The target is an ArsR family transcriptional regulator from Rhodocyclales.

Target sequence: MSTTAEREATRIRRRAILSVLLFADVQTMPVRRLRDELEALYGQVVTVDRVRADVLWLADVGLVRAGADVAALTEDGRDVVLERKPMPGEA

Starting nanobody, numbered sequentially along the chain: QLQLVESGGGLVQAGGSMRLSCAASGTISGLSVGWHRQAPGKQRELVAKILRGKTAYDDSVKGRFTISRDNTKNTVYLQMNSLKVEDTAVYYCAAEDDKGGIPKYWGQGTQVTVSS

Predicted structure:
């Protein structure tokens, strides 16, 4: 059972993942590097497994492509981080 | 709470240049700061974003606009070159909190009008 704080932290982390990918070359990054960049850029200290789960969730809603432990920003993912579309589940 | 104030907007001819400033009431060195714009009848869109020296741009402004930060002045800039009529909009500065996510702090906006 997730608390309100845990749900909010997850939403923030998922948006931060899209932002890290936007800054990356060709908007693509290995999951382990993505975990490292979340700490370096956003001070978010999380496990690789947590990031992998977030990447899979983002892929399920169409915002990244995931494969071989790599995440790449899709056109829809760029639109969300550029604020042209809302994040799924956000008002 | 962090307050953001934009300045530097106005009227400029196409092909011209303009520099926007976003002054913050407190420390922004660890925060993601972005410039957004909203043209009449359109949704607000992120134009440029800066975090710890990394920058990202919307494709429509890449090569023409430059976002930069002066942490000693708690100020973020948007240098706009080769302006087009399509760049006409109200420009807003926005910052995320220290954990990132969505923009939490917004300025009031500054009008940029590009005439042909």
């Amino acid at each position: 059972m997730s608390t309100t704080a845990e749900r909010e932290a997850t939403r923030i982390r998922r948006r931060a993942i899209l932002s890290v990918l936007l800054f990356a070359d060709v908007q693509t990054m290995p999951v382990r590097r993505l975990r490292d960049e979340l700490e370096a850029l956003y001070g978010q200290v999380v496990t690789v497994d947590r990031v992998r789960a977030d990447v899979l969730w983002l892929a399920d809603v169409g915002l990244v492509r995931a494969g071989a432990d790599v995440a790449a920003l899709t056109e829809d993912g760029r639109d969300v981080v550029l604020e042209r579309k809302p994040m799924p589940g956000e008002a | 709470q962090l307050q953001l104030v934009e300045s530097g907007g106005g009227l400029v001819q196409a092909g011209g240049s303009m520099r926007l400033s976003c002054a913050a009431s407190g420390t922004i060195s660890g925060l993601s700061v972005g410039w957004h714009r909203q043209a009449p009848g359109k949704q607000r869109e992120l134009v440029a974003k800066i975090l710890r020296g990394k920058t990202a741009y919307d494709d429509s402004v890449k090569g023409r606009f430059t976002i930069s930060r002066d942490n000693t002045k708690n100020t973020v800039y948007l240098q706009m070159n080769s302006l087009k009529v399509e760049d006409t909009a109200v420009y807003y500065c926005a910052a995320e909190d220290d954990k990132g996510g969505i923009p939490k702090y917004w300025g009031q906006g500054t009008q940029v009008t590009v005439s042909s």

All structures and binding outcomes described here are computed predictions, not measurements.

## Gly101 to Asp

Q: The binder's Gly101, in CDR3, only grazes the target's Ile12 and Arg15. What does mutating it to Asp do to the interaction?

A: Nothing notable; the predicted interaction holds. Asp101 rests against the target's Ile12 but forms no salt bridge with Arg15, which may be why the added charge brings no gain. The starting design remains the template, the best design so far, on which the next variant is built.

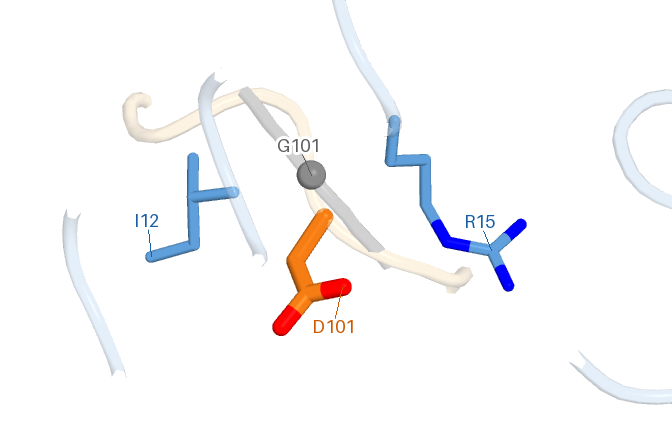
Gly101 to Asp near the target's Ile12 and Arg15, with the old residue gray, the new one orange and target residues blue. In every panel, a dashed line is a polar contact in that particular model; the discussion ignores those that don't recur across predictions.

## Arg52 to Met

Q: Arg52, in the binder's CDR2, hydrogen-bonds to the backbone of the target's Ala40 and Leu41 and lies against Leu41. Does Arg52 to Met make the binder less effective?

A: Yes, it is predicted to bind less well, and the template keeps Arg52. The variant cannot be placed reliably on the target. Methionine is long but cannot donate side-chain hydrogen bonds, so the loss of those bonds is a likely cause.

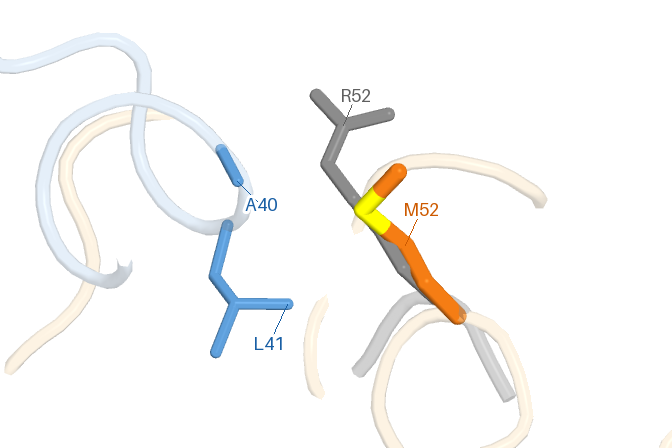
Arg52 to Met, with the target's Ala40 and Leu41.

## Gly100 to Val

Q: The binder's Gly100, in CDR3, lightly brushes the target's Ile12 and Tyr42. Does Gly100 to Val push affinity up or down?

A: Neither direction, by prediction, so the template stands. Valine meets the target's Arg15, Ala16 and Tyr42, but two backbone hydrogen bonds disappear, from binder Leu46 to target Leu82 and from binder Lys99 to target Gln44. The gains and losses may cancel.

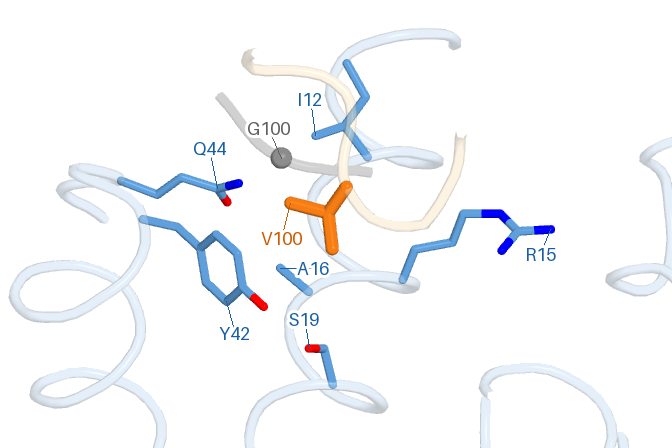
Gly100 to Val, with the target's Ile12, Arg15, Ala16, Ser19, Tyr42 and Gln44.

## Asp58 to Gly

Q: Asp58, in the binder's CDR2, forms a salt bridge with the target's Arg84. Is Asp58 to Gly good or bad for binding?

A: Neither good nor bad, as modelled, and the template is unchanged. Glycine makes no lasting target contact, while binder Glu96 gains a hydrogen bond to target Tyr42. Either that bond compensates, or the aspartate's bridge contributes little.

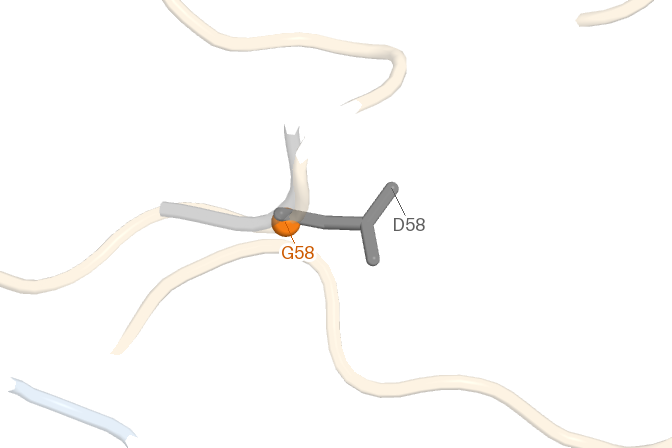
Asp58 to Gly, with the old binder overlaid on the new pose and no target residue near enough to draw.

## Ile102 to Pro

Q: The binder's Ile102, in CDR3, leans on Arg15 in a target helix. Does Ile102 to Pro hurt or help binding?

A: It helps predicted binding greatly, and this variant becomes the template. Pro102 leans on the same arginine, so the contacts do not explain the gain. Proline restricts the backbone and may hold CDR3 in a shape that suits the target.

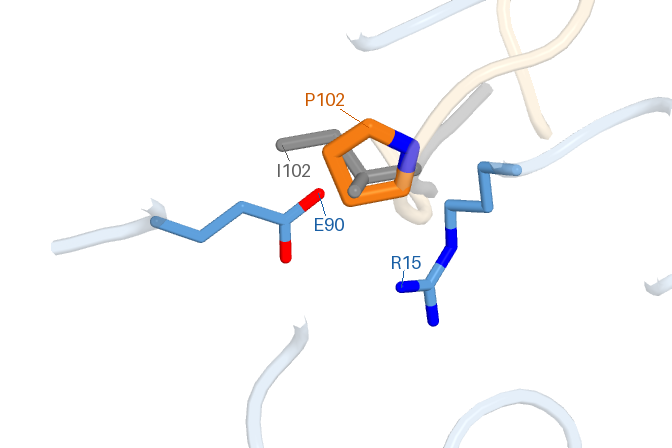
Ile102 to Pro, with the target's Arg15 and Glu90.

## Lys49 to Ser and Pro103 to Glu

Q: The binder's Lys49, in CDR2, hydrogen-bonds to target Ser19 and touches target Phe23, while its Pro103, in CDR3, sits against target Glu83. What do Lys49 to Ser and Pro103 to Glu together do to the interaction?

A: They are predicted to loosen it severely, and neither is kept. No dependable pose emerges. Serine may be too short to reach the lysine's partners, and glutamate may be repelled by target Glu83, but this variant cannot separate the two effects.

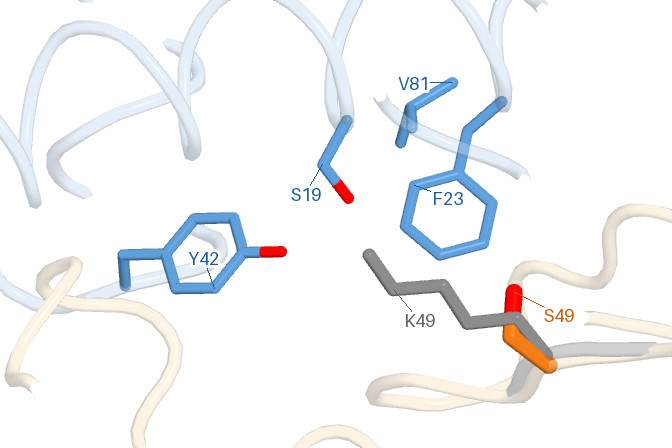
Lys49 to Ser, with the variant overlaid on the earlier design's pose beside the target's Ser19, Phe23, Tyr42 and Val81.

## Asp58 to Glu

Q: The template's Asp58 still pairs with Arg84 in a target loop. Does Asp58 to Glu render the binder less effective?

A: No, it is expected to bind more effectively, and Glu58 joins the template. It keeps the salt bridge and also nestles against the target's Leu82 and Arg84. The extra methylene probably lets the acid reach its partner more comfortably, which would fit the shorter aspartate being dispensable.

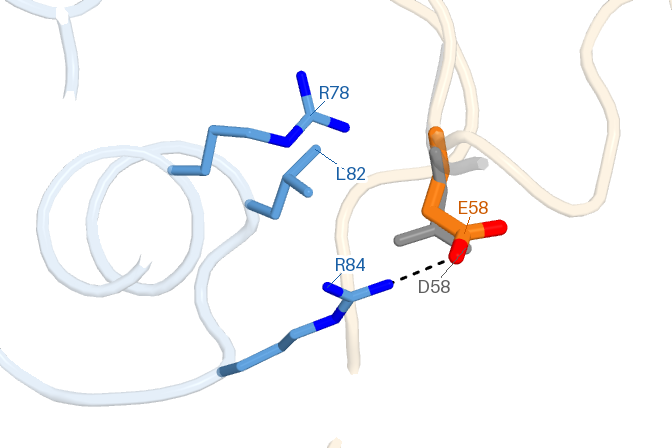
Asp58 to Glu, with the target's Arg78, Leu82 and Arg84.

## Leu51 to Phe

Q: Leu51, in the binder's CDR2, is tucked among the target's Phe23, Leu41 and Tyr42. Would you expect Leu51 to Phe to move affinity up or down?

A: Far down, according to the prediction, so Leu51 stays. The variant's placement is uncertain, leaving no contacts to interpret. Both residues are hydrophobic, which suggests a problem of shape: a rigid ring may not fit where leucine does.

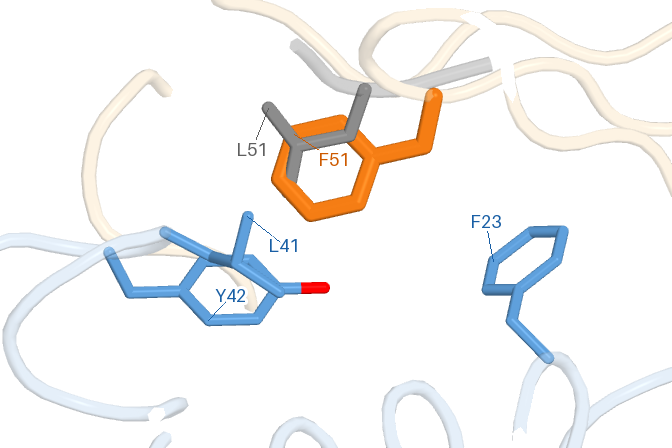
Leu51 to Phe, with the target's Phe23, Leu41 and Tyr42.

## Glu58 to Arg

Q: The binder's Glu58 touches the target's Leu82 and Arg84, forming a salt bridge with the latter. Good or bad for binding: Glu58 to Arg?

A: Very bad for predicted binding, and the template keeps Glu58. No trustworthy complex results. Since glycine is tolerated here in an earlier template, the missing bridge is unlikely to be the whole cause. A bulky positive side chain probably repels target Arg84.

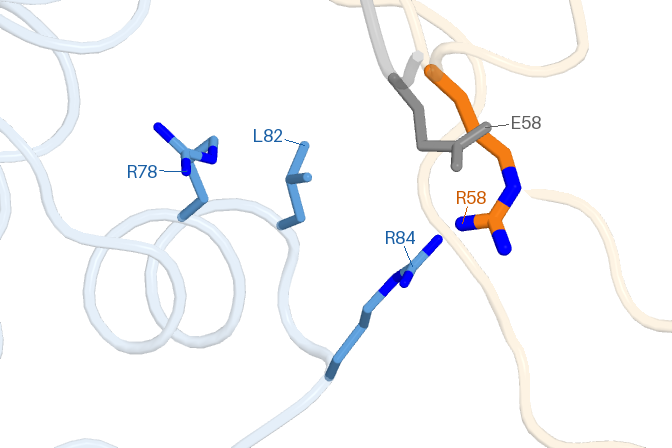
Glu58 to Arg, with the target's Arg78, Leu82 and Arg84.

## Ala56 to Ile and Lys99 to Gln

Q: The binder's Ala56, in CDR2, contacts target Leu22 and Phe23. Its Lys99, in CDR3, hydrogen-bonds with target Gly43 and Gln44 and rests on the latter. Do Ala56 to Ile and Lys99 to Gln hurt or help?

A: Together they help modelled binding, and both enter the template. Each new residue keeps its predecessor's partners. Elsewhere, binder His36 gains contact with target Glu83, binder Glu45 loses a salt bridge to target Arg84, and binder Glu58 loses contact with target Leu82. Isoleucine may cover the hydrophobic patch more fully, but neither mutation can be credited alone.

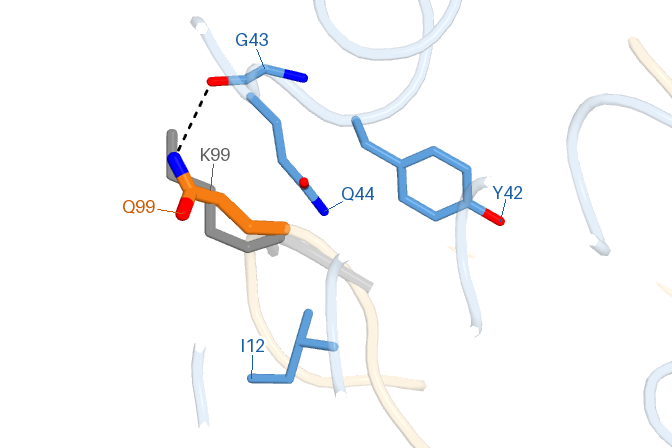
Lys99 to Gln, with the target's Ile12, Tyr42, Gly43 and Gln44.

## Arg52 to Tyr and Thr55 to Ser

Q: In the binder's CDR2, Arg52 hydrogen-bonds to the target backbone at Ala40 and Leu41, and Thr55 just skims target Phe23. How do Arg52 to Tyr and Thr55 to Ser affect the interaction?

A: They loosen the computed interaction greatly, and both are dropped. The binding arrangement is unresolved. Tyrosine probably cannot reproduce arginine's hydrogen bonds, in line with the methionine variant, although Ser55 may share the blame.

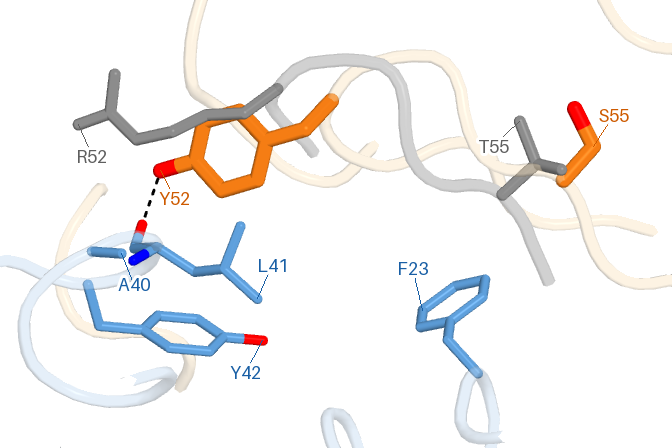
Arg52 to Tyr and Thr55 to Ser, with the target's Phe23, Ala40, Leu41 and Tyr42.

## Lys54 to Tyr

Q: The binder's Lys54, in CDR2, lies along the target's Phe23. Does Lys54 to Tyr leave the binder less effective?

A: Yes, much less effective in the prediction, so Lys54 remains. Without a reliable pose, contacts cannot explain why. Lysine's slim, flexible chain may fit beside the target's ring in a way that bulkier tyrosine cannot.

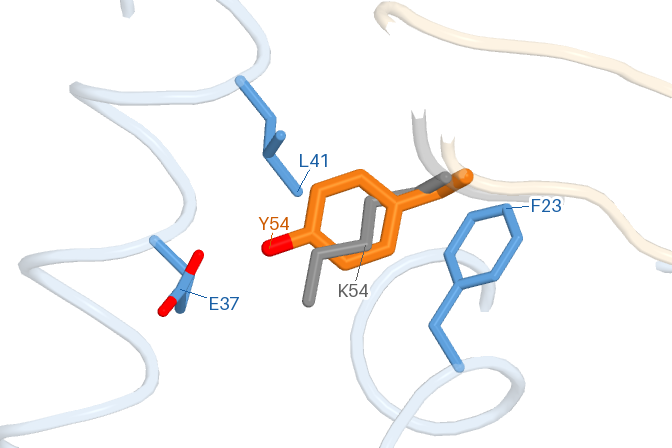
Lys54 to Tyr, with the target's Phe23, Glu37 and Leu41.

## Ile56 to Ala and Glu58 to Asp

Q: The binder's Ile56 presses on target Leu22 and Phe23, and its Glu58 pairs with target Arg84. Which way do Ile56 to Ala and Glu58 to Asp push affinity?

A: Predicted affinity falls sharply, and the template stays as it is. The shorter residues keep the same partners, while binder Glu45 regains its bridge to target Arg84 and binder His36 loses contact with target Glu83. Reduced reach and a looser fit may be responsible, though each mutation's share is unknown.

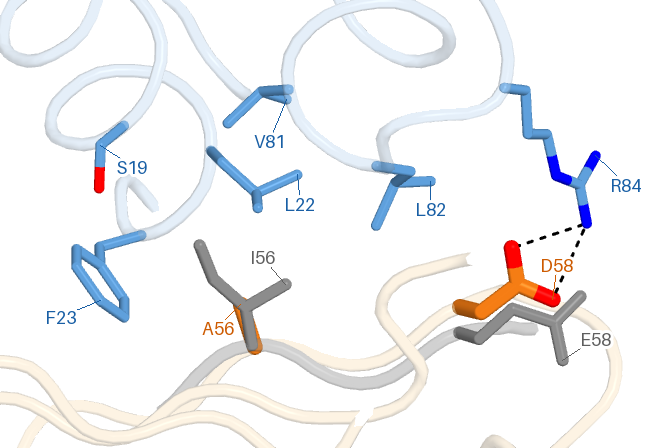
Ile56 to Ala and Glu58 to Asp, with the target's Ser19, Leu22, Phe23, Val81, Leu82 and Arg84.

## Ile56 to Thr

Q: The binder's Ile56 meets Leu22 and Phe23 on a target helix. Is Ile56 to Thr, on its own, good or bad for binding?

A: Very bad, as computed, so Ile56 is retained. The binder adopts a different pose, in which Thr56 has no consistent target contact. Threonine is branched like isoleucine but smaller and polar, suggesting that this patch prefers a larger hydrophobic partner.

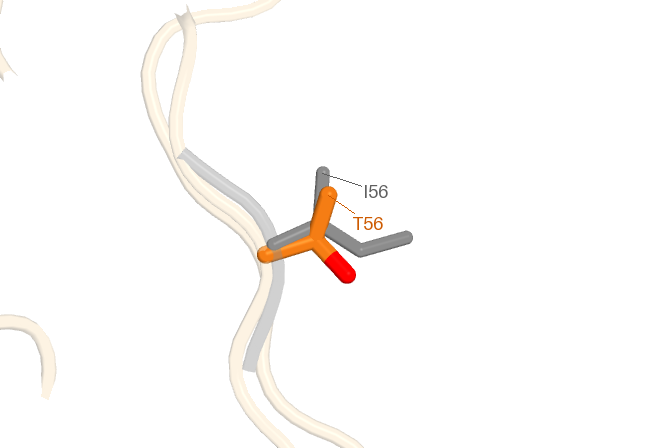
Ile56 to Thr, with the old binder overlaid on the new pose and no target residue near enough to draw.

## Pro103 to Arg

Q: The binder's Pro103 rests against Glu83 in a target loop. Does Pro103 to Arg hurt or help binding?

A: It hurts predicted binding badly, and the template keeps proline. Although arginine could in principle pair with the target's glutamate, no convincing pose appears. Proline's compact ring or backbone constraint may matter more than charge, which would also fit the earlier variant carrying Glu103.

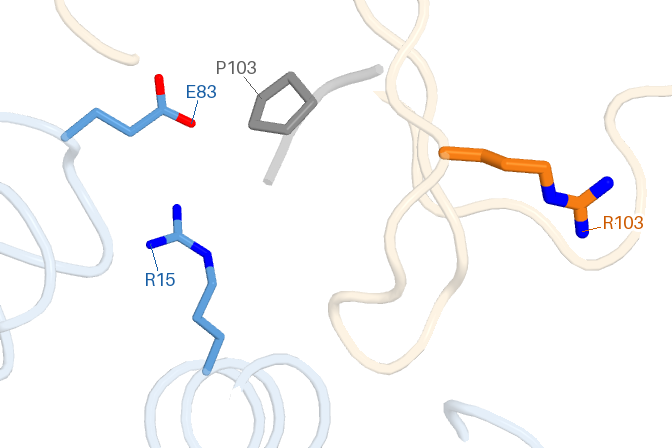
Pro103 to Arg, with the variant overlaid on the earlier design's pose beside the target's Arg15 and Glu83.

## Thr55 to Val

Q: The binder's Thr55 makes only glancing contact with the target's Phe23. What does Thr55 to Val do to the interaction?

A: Nothing notable; the modelled interaction holds, and the template keeps Thr55. Valine has a similar shape and makes the same faint contact, so the hydroxyl probably contributes little.

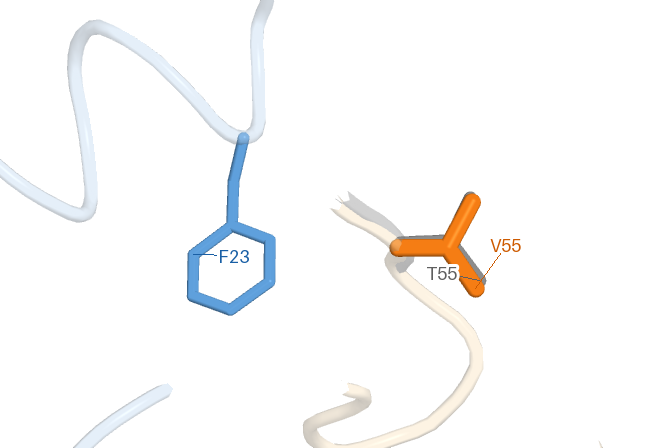
Thr55 to Val, with the target's Phe23.

## The best design and what the target wants

The best design carries Ala56 to Ile, Asp58 to Glu, Lys99 to Gln and Ile102 to Pro. It is predicted to bind far better than the start, and its interface is modelled with confidence.

Final sequence: QLQLVESGGGLVQAGGSMRLSCAASGTISGLSVGWHRQAPGKQRELVAKILRGKTIYEDSVKGRFTISRDNTKNTVYLQMNSLKVEDTAVYYCAAEDDQGGPPKYWGQGTQVTVSS

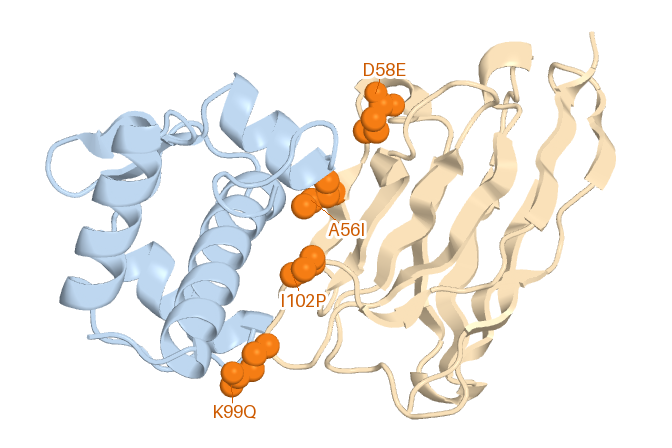
The whole final complex, with the target pale blue, the binder pale orange and side chains that differ from the start as orange spheres.

The predictions favor a binder whose CDR2 closely fits the target's Leu22, Phe23, Leu41 and Tyr42. That means aliphatic side chains at Leu51 and Ile56 and a flexible one at Lys54. Beside them, binder Arg52 donates hydrogen bonds to the target backbone, and binder Lys49 reaches target Ser19, though that lysine is never tested alone. Binder position 58 does best with a long acidic side chain facing target Arg84.

In CDR3, the predictions favor prolines at 102 and 103, against target Arg15 and Glu83, while binder Gln99 hydrogen-bonds with target Gly43 and Gln44. The framework adds contacts that no mutation probes: its His36 and Leu46 hydrogen-bond to target Glu83 and Leu82 respectively, and its Asp59 forms a salt bridge with target Arg78.

Binder positions 55, 100 and 101 tolerate the single mutations tried, without gain. The predictions argue against aromatic rings at 51 or 54, replacing Arg52 or Pro103, a small polar residue at 56, and a positive charge at 58.